# Fitting a helical minibinder to a DUF2867 domain

The site on this DUF2867 domain-containing protein from Hyphomicrobiales posed a mixed chemical problem. Its helices offered a broad hydrophobic surface, while a neighbouring stretch placed acidic and basic side chains close together. A 72-residue minibinder had to cover the first and accommodate the second with two helices. Every structure and outcome described here came from computation, with no assay behind it.

Target sequence: MLSGTVHEIALALPHPAFPEADWGDTFEMRTNRHFDDAEHAARTIMNSLPAWASGLMDMRDRVVSPLGLKTGKAMMAAPDVECVGFFPVIAKSPDRILLGEDDRHLNFRVAVDLHADDQGQQVSLSTLVKRNNALGAGYLAVIIPFHKLIARAMLRSIR

Starting binder sequence: GPEDRIFLLLAIIYQIATYIYFAIDEIIDEIEDAQSPDEEERRRRQAEREERRARAFNFQYYQFLRLLDLFQ

In silico complex, binder last:
Amino acid sequence: MLSGTVHEIALALPHPAFPEADWGDTFEMRTNRHFDDAEHAARTIMNSLPAWASGLMDMRDRVVSPLGLKTGKAMMAAPDVECVGFFPVIAKSPDRILLGEDDRHLNFRVAVDLHADDQGQQVSLSTLVKRNNALGAGYLAVIIPFHKLIARAMLRSIR
Amino acid sequence: GPEDRIFLLLAIIYQIATYIYFAIDEIIDEIEDAQSPDEEERRRRQAEREERRARAFNFQYYQFLRLLDLFQ
């Protein structure tokens, strides 16, 4: 497998990380970069935007933050809402971080897997979905092509 | 260029689908709030929804920026 090339590979269901999932996909990429663990890879993916895009993210956050949002720091009475990027952490180990959230229409998980061998490291990005109703199923069906483009872009950002 | 128009169409489709998804979710939330007499429970559910929506809107914006970056 060529380094820096993103491939979609088969994902088997039921998946151990989220056995309830009824849809999923996996993208993988070999990299010559070194990540300490799966969390490091996941955080790097989320933070690897061009400077112009990072600037727009920061600007939006500054506008939205003071407009009546409850601050996470001052209002952290809820248990352990650890996040990577935009997603709560469900579970983590050195070779897998599982992110996700349950919603009325969809429950989803994102798994970032890190595997190493004598040729370097391989990063896999898996998306797992439980469709809870027809709206969730319909929404997923519409967004799947966009999701696949974005998943590939996210992996490419750390090649 | 023609790829710019295709990208705009795709972005519009994605935005509309996502707005419909959240609009239906908001309507259901308002119905559930109206059926819940406990004000503290309503406030708790509203706060949790606002945090989830903030994360979702931030991710949607991130995804939009990723799509823009693909066509630069």
């Amino acid at each position: 497998m060529l380094s820096g090339t993103v491939h979609e590979i088969a994902l088997a269901l039921p998946h151990p990380a989220f056995p309830e999932a009824d849809w999923g996909d996996t993208f993988e990429m070999r990299t010559n970069r070194h990540f300490d663990d799966a969390e490091h890879a996941a955080r790097t993916i989320m933070n690897s935007l061009p400077a112009w895009a990072s600037g727009l993210m920061d600007m939006r956050d500054r506008v939205v933050s003071p407009l009546g949002l409850k601050t996470g720091k001052a209002m952290m009475a809820a248990p352990d809402v650890e996040c990577v990027g935009f997603f709560p952490v469900i579970a983590k180990s050195p070779d897998r971080i599982l992110l996700g959230e349950d919603d009325r229409h969809l429950n989803f998980r994102v798994a970032v897997d890190l595997h190493a061998d004598d040729q370097g490291q391989q990063v896999s990005l898996s998306t797992l979905v439980k469709r809870n109703n027809a709206l969730g199923a319909g929404y997923l069906a519409v967004i799947i092509p966009f999701h696949k483009l974005i998943a590939r872009a996210m992996l490419r950002s750390i090649r | 260029g023609p790829e710019d128009r295709i990208f705009l169409l795709l972005a519009i489709i994605y935005q509309i689908a996502t707005y419909i998804y959240f609009a239906i979710d908001e309507i259901i939330d308002e119905i559930e709030d109206a059926q819940s007499p406990d004000e503290e429970e309503r406030r708790r559910r509203q706060a949790e929804r606002e945090e989830r929506r903030a994360r979702a809107f931030n991710f949607q914006y991130y995804q939009f920026l990723r799509l823009l970056d693909l066509f630069q």

Each trial edited the binder and was compared with the incumbent, the best design up to that point.

## Trial 1: E32A/Y61R

Binder Glu32, on the first helix, formed a salt bridge with target Arg104. Binder Tyr61, on the second, lay against target Leu56, Met57 and Arg60. The pair of edits was predicted to be damaging, and the complex could no longer be placed with confidence. Losing the bridge or bringing a positive charge near target Arg60 might each have contributed.

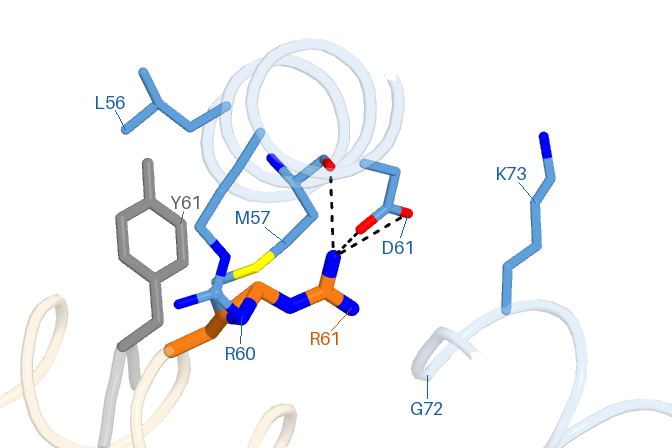
Y61R is shown near target Leu56, Met57 and Arg60, with the old side chain gray, the new one orange and target residues blue. These views use one predicted model apiece and draw its polar contacts as dashes; the discussion ignores those that don't recur across predictions.

## Trial 2: Y14W/R52E

Binder Tyr14 rested on target Ile143 and Phe146, and binder Arg52 on target Glu101. The prediction for these edits was damaging. The tryptophan kept both contacts and reached target Ile150, but the glutamate put one negative charge beside another, a repulsion that may have outweighed the added packing.

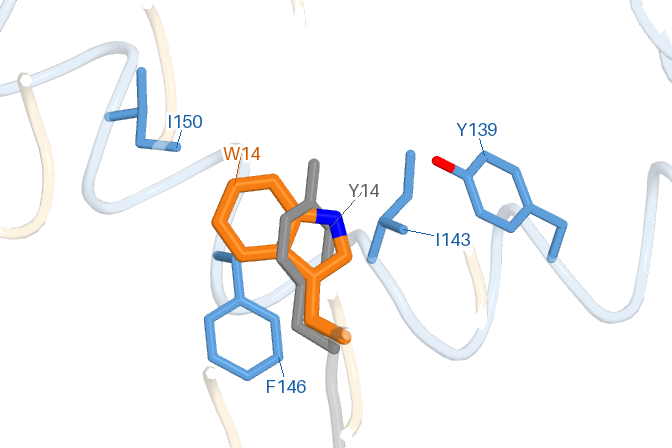
Y14W is shown with target Ile143, Phe146 and Ile150.

## Trial 3: I28E/Y61V

Binder Ile28 leaned on target Arg104, while Tyr61 covered target Leu56, Met57 and Arg60. Together the edits were predicted to be tolerated, without displacing the incumbent. The glutamate added a hydrogen bond to target His105, whereas the valine only grazed its neighbours. A gain may have offset a loss, or both may have mattered little.

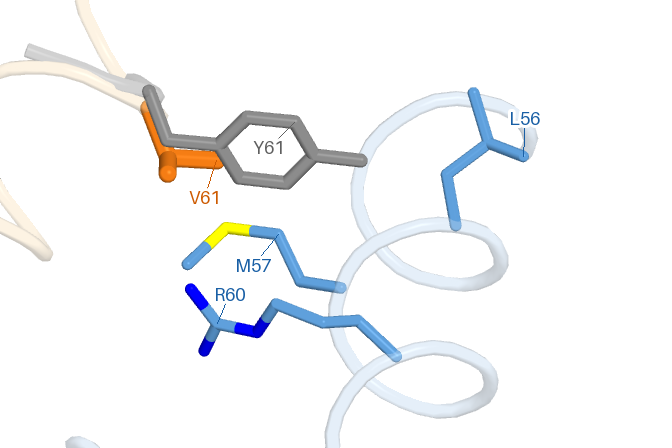
Y61V is shown with target Leu56, Met57 and Arg60.

## Trial 4: Y61W

Tryptophan alone replaced binder Tyr61 over target Leu56, Met57 and Arg60. This was predicted to be tolerated, and the incumbent stayed. The larger ring touched only the last two, suggesting that this position accepted uncharged side chains of different sizes without rewarding bulk.

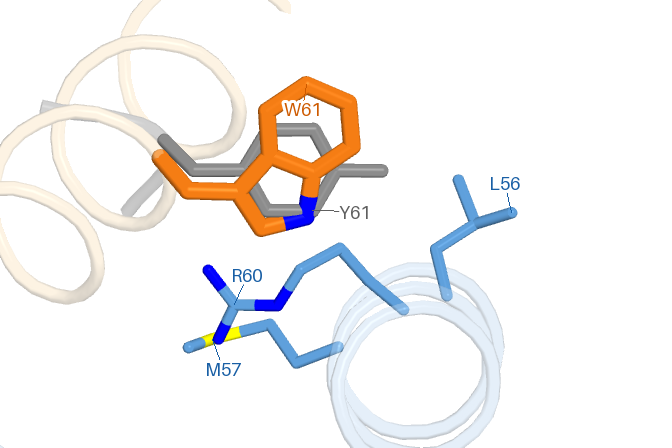
Y61W is shown with target Leu56, Met57 and Arg60.

## Trial 5: Y21D/D29F

Binder Tyr21 hydrogen-bonded to target Asp103 and touched target His105 and Tyr139, while binder Asp29 paired with target Arg104. Replacing both was predicted to be damaging. The new aspartate bonded to the histidine but sat near the like charge of target Asp103, and the phenylalanine found no lasting partner. Repulsion, lost ring packing and the missing salt bridge were all plausible costs.

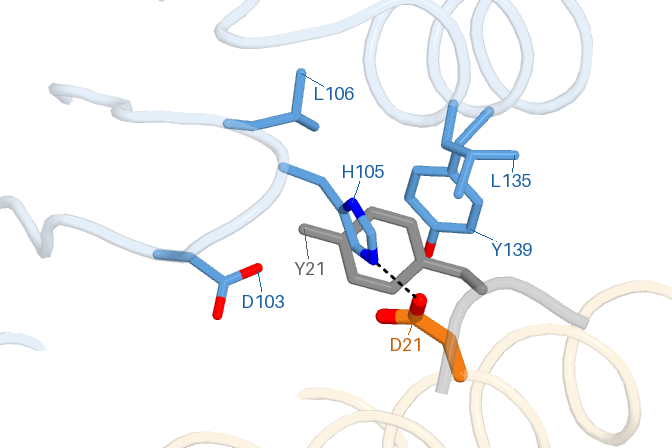
Y21D is shown with target Asp103, His105 and Tyr139.

## Trial 6: F59L/Y61R

Binder Phe59 met the rings of target Phe86 and Phe87, and Tyr61 lay beside target Leu56, Met57 and Arg60. The predicted effect was severely damaging, leaving no reliable arrangement of the complex. The drop exceeded that of trial 1, which shared Y61R, so losing the aromatic ring at binder position 59 probably added harm.

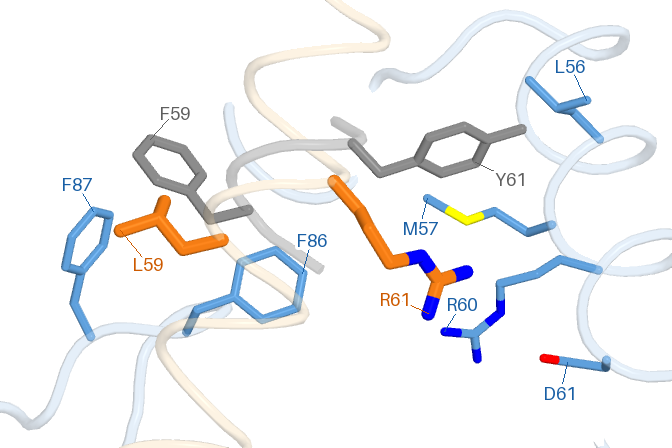
F59L/Y61R is shown with target Leu56, Met57, Arg60, Phe86 and Phe87.

## Trial 7: D69E

Binder Asp69, near the end of the second helix, touched target Pro50 and Trp52. Lengthening it by one methylene was predicted to be advantageous, and this design became the incumbent. The glutamate kept only the proline contact, but binder Arg66 and Leu70 gained packing on target Ile150 and Leu149, respectively. The helix end may have settled better, although the new side chain's own contacts did not explain the gain.

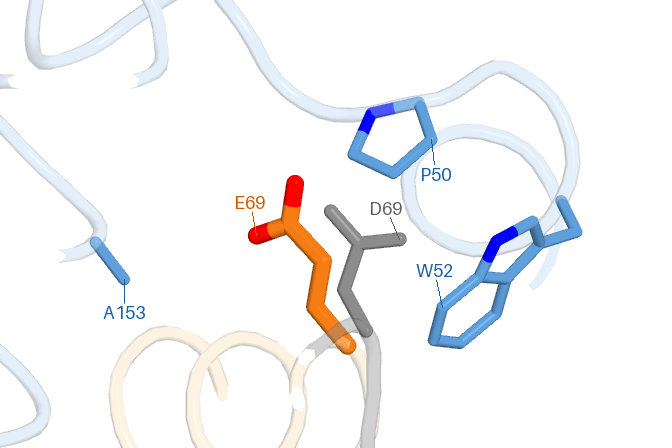
D69E is shown with target Pro50, Trp52 and Ala153.

## Trial 8: D25K

Binder Asp25 formed a salt bridge with target Arg104 and bonded to target His105, but lay close to the like-charged target Asp103. Reversing its charge was predicted to be tolerated, so the incumbent remained. The lysine bridged to target Asp103 instead. With both charges available on this loop, one pairing apparently substituted for the other.

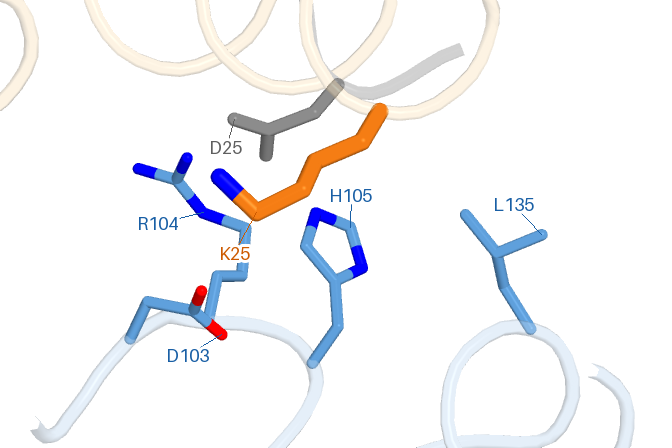
D25K is shown with target Asp103, Arg104 and His105.

## Trial 9: Y62F

Binder Tyr62 sat among target Met46, Leu49, Phe86 and Met154, hydrogen-bonding to the backbone of target Ile45. Removing its hydroxyl was predicted to be damaging. The ring kept its packing and added target Met57, but the hydrogen bond disappeared, as did one from binder Arg66 to the backbone of target Ser48. These polar links seemed to be worth more than the extra contact.

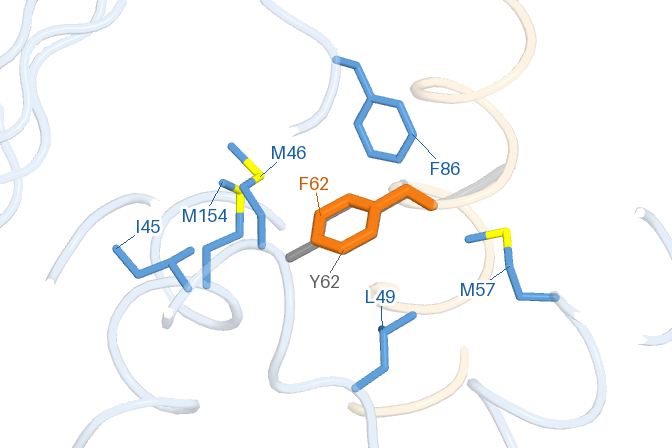
Y62F is shown with target Ile45, Met46, Leu49, Met57, Phe86 and Met154.

## Trial 10: F57E

Binder Phe57 only brushed target Arg60. A glutamate there was predicted to be tolerated and left the incumbent in place. It made equally slight contact, so the position was probably too peripheral for opposite charges to pair.

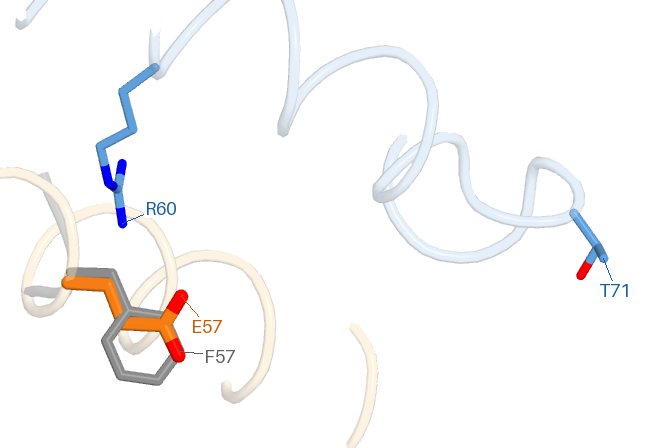
F57E is shown with target Arg60 and Thr71.

## Trial 11: D25Q/R55V

Binder Asp25 engaged target Arg104 and His105. Binder Arg55 lay across target Phe86 and Pro88 and formed a salt bridge with target Glu101. This combination was predicted to be severely damaging. The glutamine hydrogen-bonded to target Asp103, while the valine reached only target Phe87. Since position 25 had accepted lysine, the lost arginine was the likelier cause, though both edits removed a salt bridge.

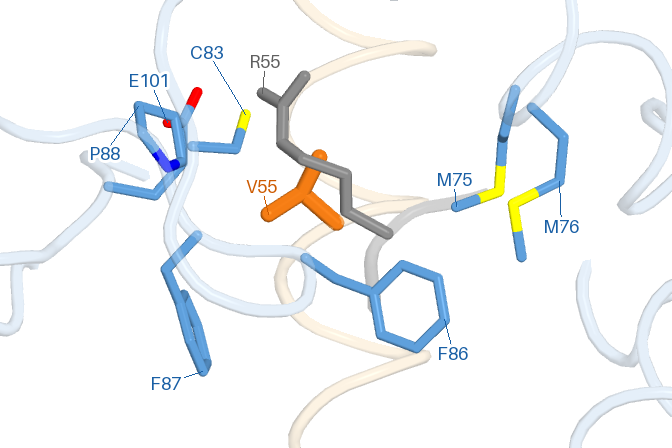
R55V is shown with target Phe86, Phe87, Pro88 and Glu101.

## Trial 12: D25H/Y61K

Binder Asp25 again gave up its links to target Arg104 and His105, and Tyr61 its packing by target Arg60 and a hydrogen bond to the backbone of target Leu56. The prediction was severely damaging, with the binder's placement left uncertain. All three designs with a cation at position 61 had now behaved this way, consistent with repulsion from target Arg60, but each carried a second edit.

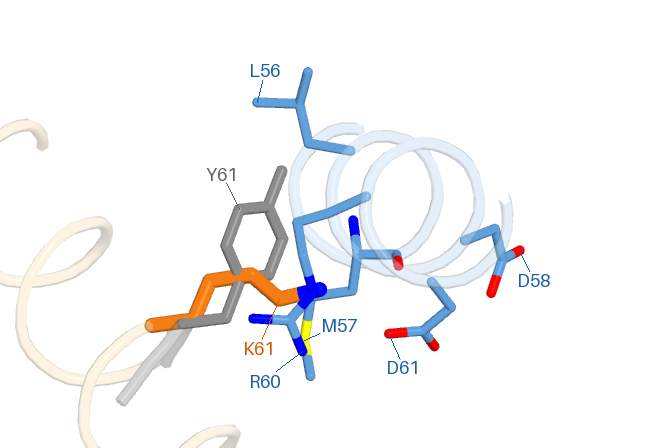
Y61K is shown with target Leu56, Met57 and Arg60.

## Trial 13: E51A/E69P

Binder Glu51 skimmed target Pro79, and Glu69 touched target Pro50. The two edits were predicted to be tolerated and were not kept. The alanine just reached target Met75, and the proline had no persistent contact. Binder Tyr62 lost its backbone hydrogen bond, while binder Arg52 gained a salt bridge to target Asp103, so changes elsewhere may have balanced out.

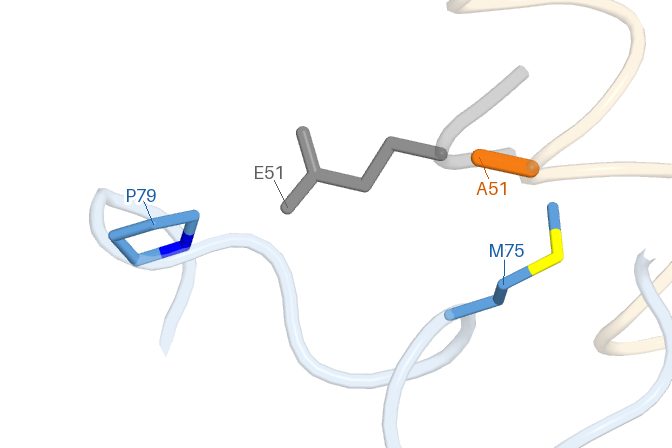
E51A is shown with target Met75 and Pro79.

## Trial 14: R55W

Binder Arg55, which spanned target Phe86, Pro88 and Glu101, was now changed alone. Tryptophan was predicted to be damaging. It touched target Met75, Phe86 and Phe87 and bonded to the backbone of target Phe86, but could not supply the salt bridge. As with valine, hydrophobic contact seemed a poor substitute for a long side chain ending in a positive charge.

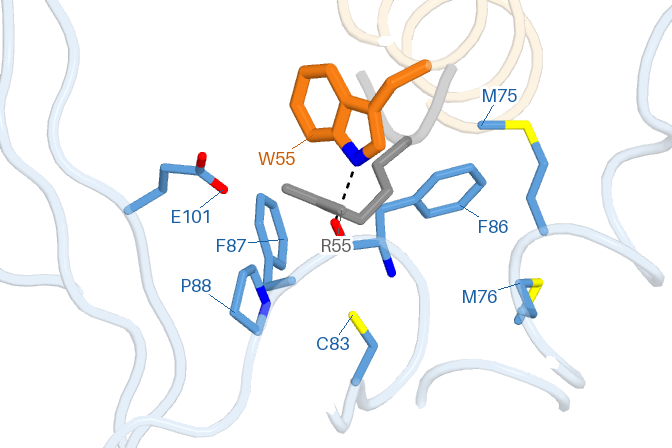
R55W is shown with target Met75, Phe86, Phe87 and Glu101.

## Trial 15: I28E/L67V

Binder Ile28 rested on target Arg104, and binder Leu67 on target Leu149 and Ile150. The pair was predicted to be advantageous, and both edits entered the incumbent. The glutamate formed a salt bridge with target Arg104 and a hydrogen bond with target His105. The valine moved onto target Phe146, while binder Phe7 gained contact with target Phe146 and Ile150. Either charge pairing or repacking could have helped, since neither edit was tested alone.

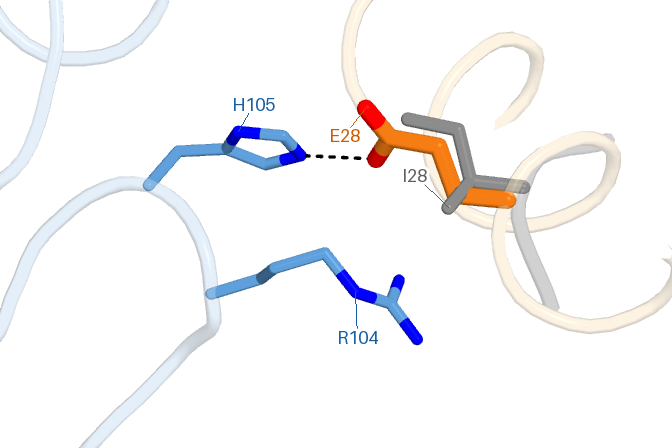
I28E is shown with target Arg104 and His105.

## Trial 16: D29Y/Y62L

Binder Asp29 paired with target Arg104, and Tyr62 filled its hydrophobic pocket while bonding to the backbone of target Ile45. These edits were predicted to be damaging. The new tyrosine merely lay against the arginine, and binder Asp25 also lost its bridge there. The leucine reached only target Leu49 and Met57. Weaker charge pairing and an underfilled pocket may both have counted.

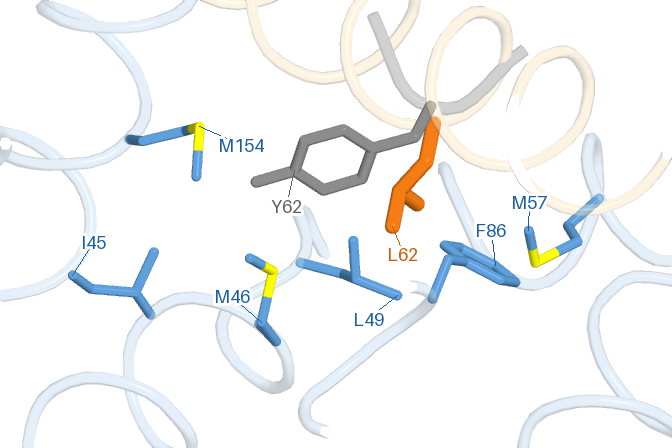
Y62L is shown with target Ile45, Met46, Leu49, Met57, Phe86 and Met154.

## Trial 17: R66H

Binder Arg66 hydrogen-bonded to target Ser157 and to the backbones of target Ile45 and Ser48. Histidine was predicted to be tolerated, with no change of incumbent. It exchanged those bonds for packing on target Leu49, suggesting that they were replaceable and could hardly explain trial 9 by themselves.

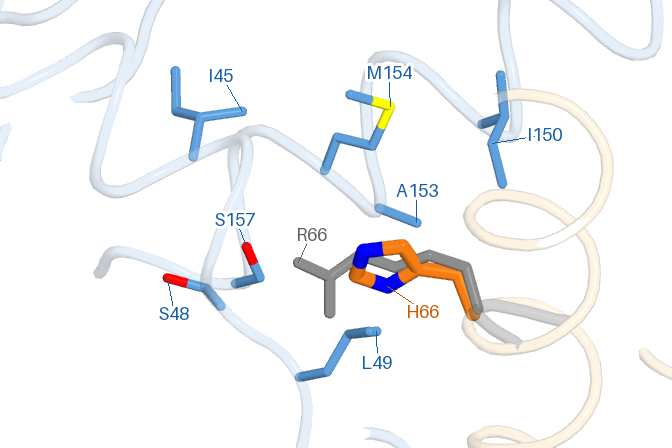
R66H is shown with target Ile45, Ser48, Leu49 and Ser157.

## Trial 18: E51Y/Y62F

Binder Glu51 lay at the fringe of target Met75, Ala78 and Pro79, while Tyr62 held its pocket and its bond to target Ile45. The combination was predicted to be advantageous and became the incumbent. The new tyrosine spread across the target loop from Met75 to Ala78, and binder Arg55 gained a hydrogen bond to the backbone of target Met76. The phenylalanine kept the pocket filled without the hydroxyl. Because Y62F alone had been damaging in an earlier incumbent, the loop packing probably supplied the gain, though E51Y was never isolated.

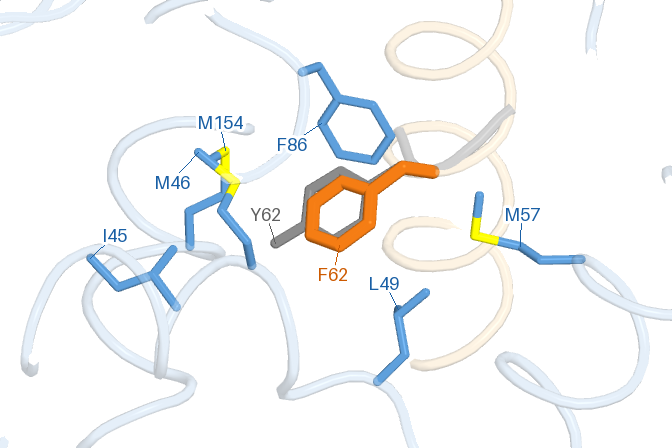
Y62F is shown with target Ile45, Met46, Leu49, Met57, Phe86 and Met154.

## Trial 19: F59M

Binder Phe59 touched target Phe86, Phe87 and Met154. Methionine was predicted to be severely damaging. It kept both aromatic neighbours but lost target Met154, and binder Tyr51 slipped off target Ala77 and Ala78. Together with the leucine trial, this suggested that the site needed a flat, rigid ring as well as hydrophobicity.

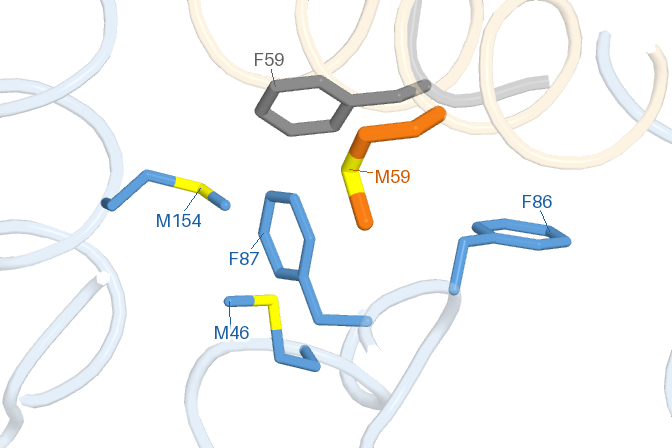
F59M is shown with target Met46, Phe86, Phe87 and Met154.

## The final design

The best design came from trial 18 and carried I28E/E51Y/Y62F/L67V/D69E. Its interface was modelled with confidence and was predicted to be far better than the starting one.

Final binder sequence: GPEDRIFLLLAIIYQIATYIYFAIDEIEDEIEDAQSPDEEERRRRQAEREYRRARAFNFQYFQFLRVLELFQ

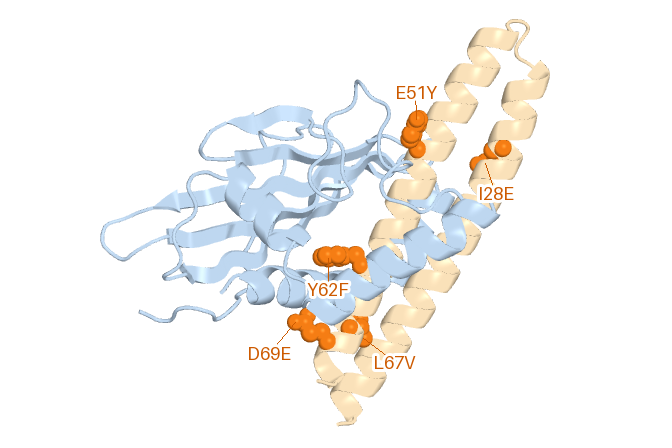
The final complex is shown with the target pale blue, the binder pale orange and the side chains that differ from the start as orange spheres.

## What this target wants from a binder

The predictions favored a core on the binder's second helix: phenylalanine at 59 against target Phe86 and Phe87, an aromatic ring at 62 in the pocket by target Met46 and Leu49, and arginine at 55 reaching target Glu101. Tyrosine at 51 appeared to extend this core onto the target's Met75 loop. Glutamate was preferred to aspartate at 69, while 57 and 66 accepted substitution.

On the first helix, the favored design covered target Phe146 with Phe7, Leu10 and Tyr14, joined by Val67 from the second. It also kept Tyr21 beside target Asp103 and surrounded target Arg104 with acids at 25, 28, 29 and 32, although 25 could also take lysine.

The clearest things to avoid, by prediction, were losing the ring at binder position 59 or the charge at 55, and removing the hydroxyl at 62 without a compensating gain. Paired edits also argued, less firmly, against a cation at 61, an acid at 21 or 52, and an aromatic side chain at 29.